# Nanobody mutations at a helical site on thiamine-phosphate synthase

A leucine flanked by lysines and an arginine marks this largely helical site on thiamine-phosphate synthase from a Fulvivirga species. All structures and binding effects described here are computed, and none is measured.

Target sequence: MSKDDIRLCLVTDETMYKDEDHLAHIVSSAVAGGVTMVQLREKTADTKSKIRKGLLLKKVLYTSSVPLIINDDVEVALTVDAEGVHLGQSDMPVNEARKLLGKDKIIGISVESKAHAIEANSLPVDYVGLSPVFQTGTKKDIATPLHLEGVREITELSHHHAMGIGGIHLQNAAEVVRAGADGIAVVSYLMQATDVKEAARCMKEAIEKECI

Starting nanobody (VHH): EVQLLESGGGLVQAGDSLRLSCAASGRTDDILSMGWFRQAPGKEREFVAAIFLEVDITYYADSVKGRFTISRDNAKNTVYLQMNSLKPEDTAIYYCAAHTWTSLGSPRYRGSYGYWGQGTQVTVSS

This is the structural model for those sequences.
Amino acid sequence: MSKDDIRLCLVTDETMYKDEDHLAHIVSSAVAGGVTMVQLREKTADTKSKIRKGLLLKKVLYTSSVPLIINDDVEVALTVDAEGVHLGQSDMPVNEARKLLGKDKIIGISVESKAHAIEANSLPVDYVGLSPVFQTGTKKDIATPLHLEGVREITELSHHHAMGIGGIHLQNAAEVVRAGADGIAVVSYLMQATDVKEAARCMKEAIEKECI
Amino acid sequence: EVQLLESGGGLVQAGDSLRLSCAASGRTDDILSMGWFRQAPGKEREFVAAIFLEVDITYYADSVKGRFTISRDNAKNTVYLQMNSLKPEDTAIYYCAAHTWTSLGSPRYRGSYGYWGQGTQVTVSS
């Protein structure tokens, strides 16, 4: 995996599409606009539903080089033969996931602090997700936003490529990359866009000017 | 629940082609993927090829890449293994297997498959 793979990630949200055809259309349009990674994130779906949606996205992504990442669920990723997983701090331990997935699958881990970033330097992961960068939604998530200063501090000490996530929109994305992130992940910016392809193109342009 | 019936085995010469078929019956709506495994005398059953039925994405063992092709019949719950450029080391009993959503795991891993056919013998003479 190269840092270019995490340049622009779409993370799905089950509350932001109507049905599987709508999900497939959003993902297809995002890829056509320049998304470099797709993460299937389904917080309330059962295992069968996650598998069905994972296979749908494998089909959508089949002819592209865009990797499919499964959020949390290593067994779902294995079952659909996804390109990798993204794990939170309370999910399956990275070393166990690496044994199950092998050396060639992508593993990302959420990093919410400098302490997490230091620990991740000794883990067999391919990237870290800096989460959350900005304040997002209601305060049900107890994680404190990193802000741009946190992004800079973590990217200076991290041995892994870094992707920023949380509260990122077109107006603030360039700042995240300027602070040291190799890419960003977005949810509502793409999932709720009127023109997903154009929204992805605009975002990709904005952040690529800062990655050099 | 899921029954698998292989056919098409036989005796052929090195360099020949052979086509195996596997018909699935029973609760076929639960099938995520179907695969072929083979077992030579004194060896463990090894992965040959697999296909995800809804999306037609295919996988092959390195030893058969470029020579074998897995496919399916859209009108039937039948999966095929086209075996070209056969070698004596391809001699084995070939098993069809079905991987349902109730048994999670990689389509390459034999432990992911809960349903198996009886097998069909393929013998390749030099």

Numbering is sequential along each chain and follows no antibody scheme. That leucine is target L55, and it initially meets F52 and V55 of the binder's CDR2, while CDR3 reaches target T47, K48, E75, T79 and D81. Every mutation is in the binder, and each candidate is built on the best design so far.

## 1. F52→I/E54→I/P107→V

Following F52→I/E54→I/P107→V, predicted binding is reduced. In CDR2, I52 keeps target L55 but gives up V80, and I54 only grazes L55. In CDR3, V107 loses the proline's contact with target D81. The lost packing may outweigh the small gain, and the starting design stays.

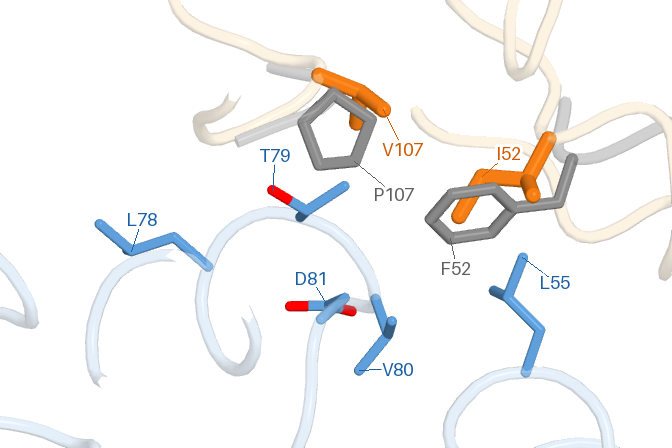
F52→I and P107→V near target L55, V80 and D81, with old side chains gray, new ones orange and target residues blue. In every panel, a dashed line is a polar contact in that particular model; the text counts only contacts that most of the models share.

## 2. E54→L

For E54→L, the computation gives tighter binding. The glutamate has no lasting contact, whereas leucine lies against target R52 and L55. A nonpolar side chain plausibly suits the surface formed by the target's leucine and the hydrocarbon stem of its arginine. This becomes the best design so far.

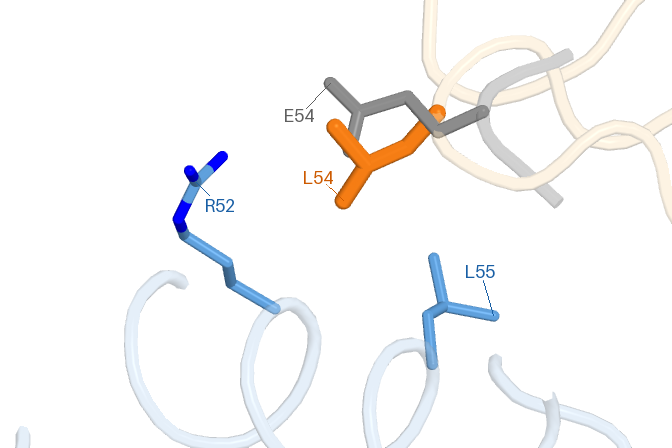
E54→L beside target R52 and L55.

## 3. L54→P

With L54→P, recognition of the target is expected to deteriorate sharply. Proline loses target R52 and only brushes L55. Its short ring probably lacks the reach of leucine and may also distort CDR2. The binder keeps L54.

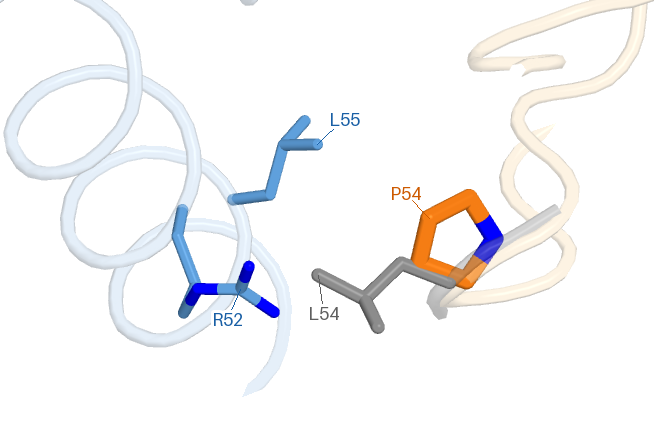
L54→P beside target R52 and L55.

## 4. F52→Q/S103→H/L104→Y

The F52→Q/S103→H/L104→Y candidate underperforms the best design so far in predicted binding. Q52 still meets target L55 but trades V80 for a hydrogen bond to the T79 backbone. In CDR3, H103 makes no lasting contact, and Y104 adds target T47 and I51 to the existing E75 contact. Binder Y59, however, loses its hydrogen bond to target D81. The cost cannot be assigned to one mutation, and none is kept.

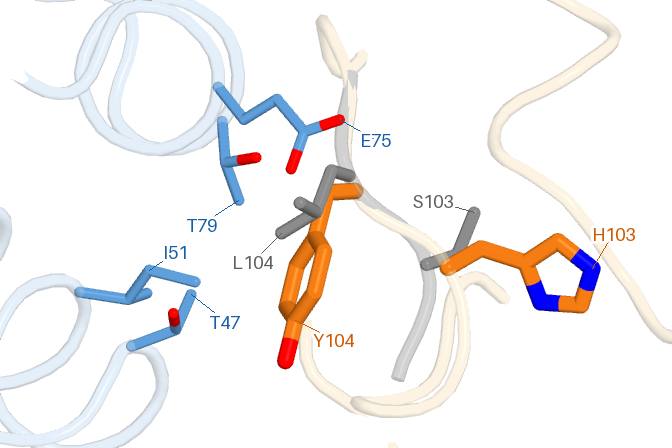
L104→Y and S103→H near target T47, I51, E75 and T79.

## 5. F52→L

The F52→L variant is predicted to bind less strongly. Leucine holds target L55 but not V80. Other binder residues also lose partners: L54 leaves target R52, V55 leaves target L55, and P107 leaves target D81. This suggests that the shape at position 52 influences how both loops sit. F52 stays.

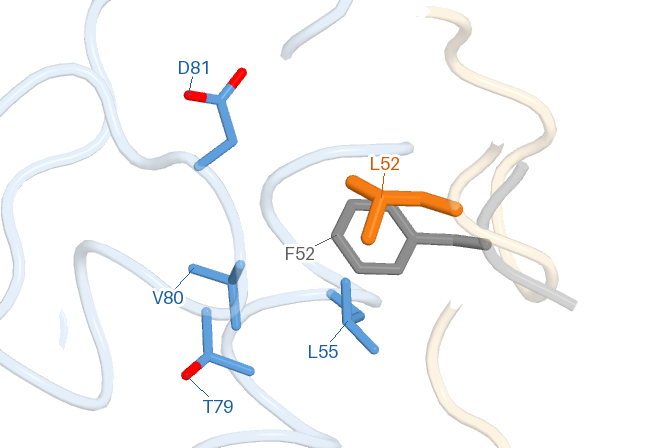
F52→L near target L55, T79, V80 and D81.

## 6. F52→I/W101→F/S103→R

The modelled effect of F52→I/W101→F/S103→R on binding is a reduction. I52 again lacks the contact with target V80. In CDR3, W101 spans target K48, I51 and R52, but the smaller phenylalanine misses R52, and R103 finds no stable partner. Reduced nonpolar coverage is a possible cause, and the candidate is dropped.

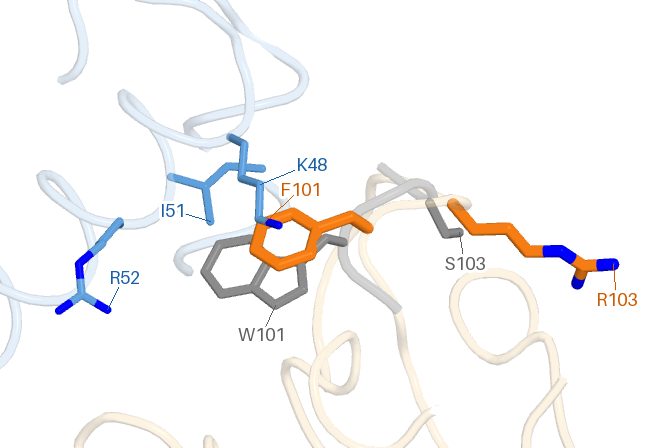
W101→F and S103→R near target K48, I51 and R52.

## 7. F52→Y

Following F52→Y, predicted binding is essentially unaltered. Tyrosine preserves the contacts with target L55 and V80 and adds hydrogen bonds to the backbone of T79 and V80. These may only repay the cost of taking a hydroxyl out of water. The binder retains F52.

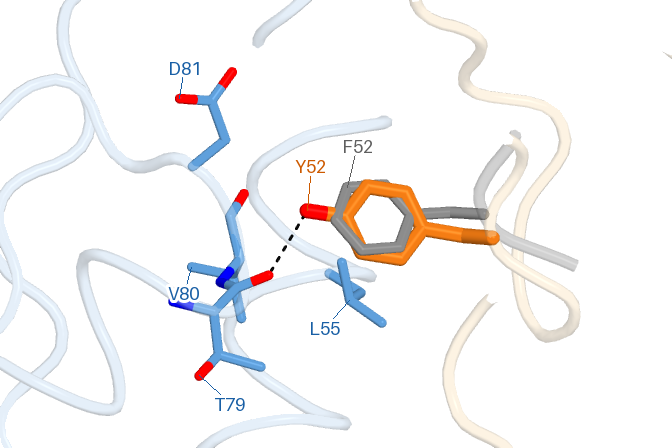
F52→Y near target L55, T79, V80 and D81.

## 8. L104→S

For L104→S, the computation gives weaker binding. Serine stays against target E75 and adds a hydrogen bond to it. That bond apparently does not compensate for removing most of the side chain's nonpolar surface. L104 stays.

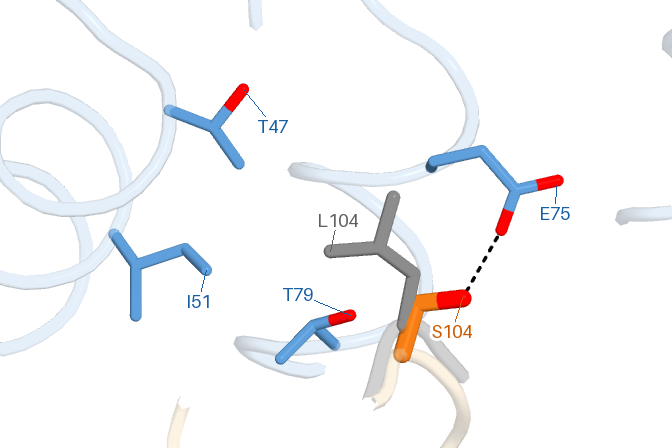
L104→S near target T47, I51, E75 and T79.

## 9. F52→V/L104→T/R108→G

With F52→V/L104→T/R108→G, recognition of the target is expected to improve. V52 touches target L55 but not V80, so the V80 contact is dispensable in this combination. T104 hydrogen-bonds to target E75, as serine does, while offering an extra methyl group. G108 gives up the CDR3 arginine's salt bridge to target D81. The contacts alone do not explain the gain, and no mutation can be credited separately. All three are carried forward.

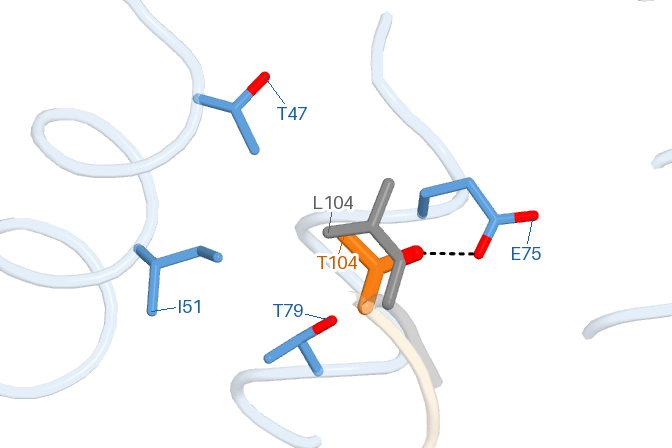
L104→T near target T47, I51, E75 and T79.

## 10. I57→W/G105→D/S106→N

The I57→W/G105→D/S106→N candidate falls far below the best design so far in predicted binding, and it cannot be placed reliably on the target. Beforehand, binder I57 rests against target K58, the G105 backbone hydrogen-bonds to target T79, and S106 grazes target L78. Larger side chains could crowd any of these positions, so the cause is unresolved. None is kept.

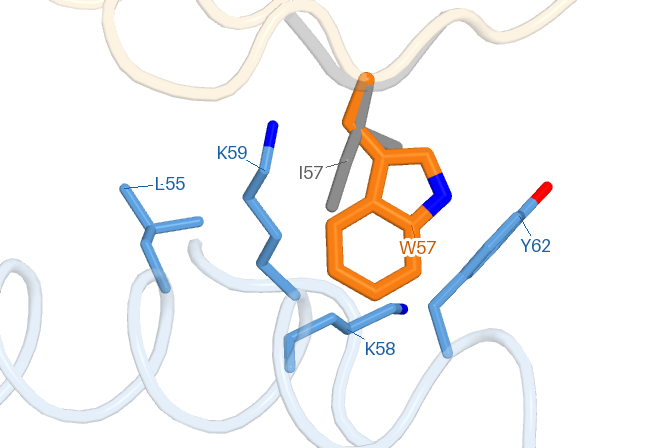
I57→W near target L55, K58, K59 and Y62, with the variant laid onto the earlier design's pose.

## 11. L54→D

The L54→D variant is predicted to bind much less strongly. Leucine by now covers target R52, L55 and L56, and aspartate holds none of them. Despite the nearby arginine, this patch appears to favor nonpolar bulk over a short, oppositely charged side chain. The binder keeps L54.

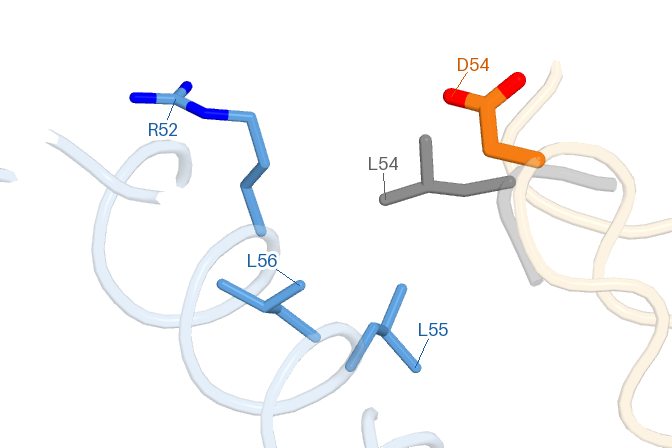
L54→D beside target R52, L55 and L56.

## 12. V52→L/L54→E/T104→L

The modelled effect of V52→L/L54→E/T104→L is weaker binding. L52 still touches target L55, while E54 keeps L55 but loses R52 and L56. L104 gains target T47 at the expense of the hydrogen bond to E75. Nearby, binder V55 leaves target L55 and gains K58, and binder I57 gains target Y62. The result agrees with the earlier single mutations at positions 52 and 54, although it isolates neither. The candidate is dropped.

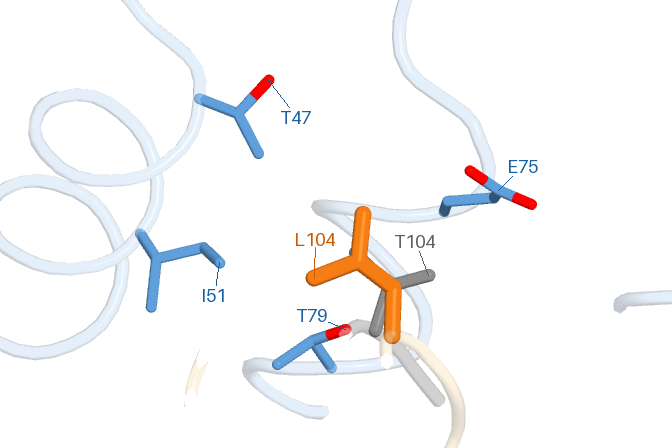
T104→L near target T47, I51, E75 and T79.

## 13. V55→P/S103→M

Following V55→P/S103→M, predicted binding is greatly reduced, and the binder's placement becomes uncertain. Binder V55 normally lies against target L55 and K59 and forms a backbone hydrogen bond to K59, whereas S103 only skims target I51. Proline restricts the backbone and may disrupt this part of CDR2, but the methionine could also contribute. Neither is kept.

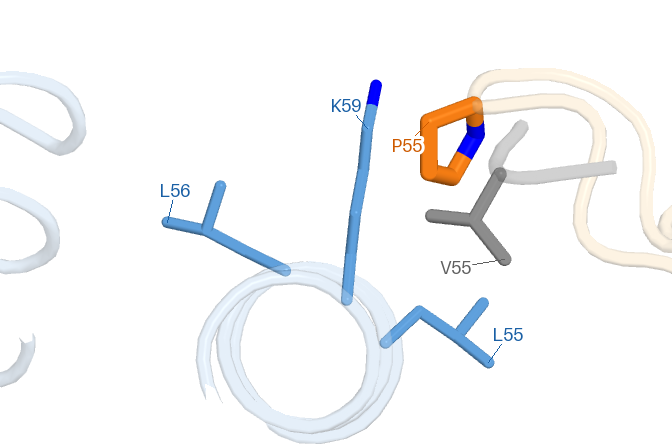
V55→P near target L55, L56 and K59.

## 14. S106→G

For S106→G, the computation gives much weaker binding. Both residues make only marginal contact with target L78, but the neighbors lose their hydrogen bonds, from binder T104 to target E75 and from the G105 backbone to target T79. Serine probably supports the shape of CDR3, which a second consecutive glycine would loosen. S106 stays.

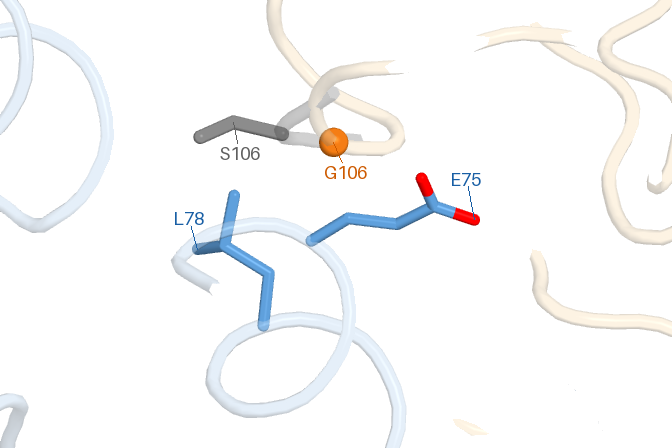
S106→G near target E75 and L78, with the old binder laid onto the new pose.

## 15. H99→Q/S112→I

With H99→Q/S112→I, recognition of the target is expected to improve. Both positions lie in CDR3. Q99 touches target T79 as lightly as histidine does, and neither residue at position 112 has a lasting contact. The gain is unexplained by contacts and might reflect loop conformation. Both mutations are kept.

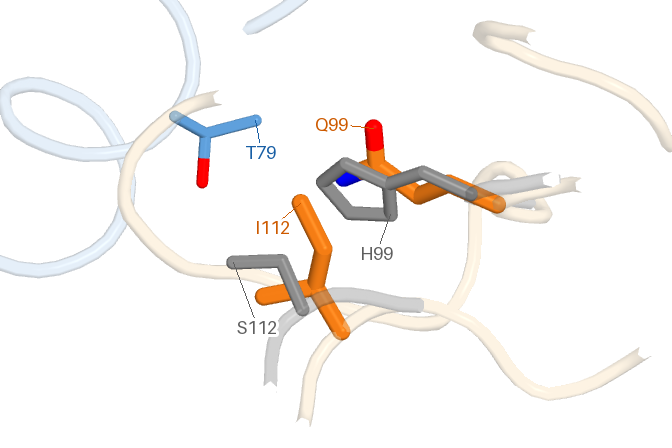
H99→Q and S112→I, shown with target T79.

## The resulting design and what the site favors

The best design overall carries F52→V/E54→L/H99→Q/L104→T/R108→G/S112→I. Its interface is modelled with confidence, and it is predicted to bind far better than the starting nanobody.

Final sequence: EVQLLESGGGLVQAGDSLRLSCAASGRTDDILSMGWFRQAPGKEREFVAAIVLLVDITYYADSVKGRFTISRDNAKNTVYLQMNSLKPEDTAIYYCAAQTWTSTGSPGYRGIYGYWGQGTQVTVSS

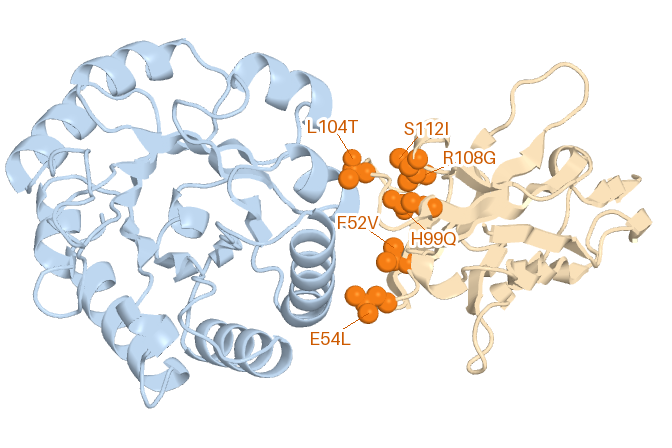
The final complex, with the target pale blue, the binder pale orange and side chains that differ from the start as orange spheres.

The predictions favor nonpolar coverage of the helix bearing target L55. The clearest preference is leucine at binder position 54, against target R52, L55 and L56. Binder V52, V55 and I57 extend this surface over target L55, K58 and K59, while L32 meets target I51 and W101 spans target K48, I51 and R52. At position 52, phenylalanine and tyrosine perform alike, and valine is supported only together with T104 and G108.

On the polar side, the favored design hydrogen-bonds through binder T104 to target E75, the G105 backbone to target T79, and Y59 to target D81, which P107 also touches. S106 appears to support the first two of these bonds. Added hydrogen bonds do not by themselves ensure a predicted gain.

The predictions argue against acidic residues or proline at binder position 54, leucine in place of F52, serine at 104 and glycine at 106. Proline at 55 and larger residues at 57, 105 and 106 also warrant caution, although they appear only in combinations.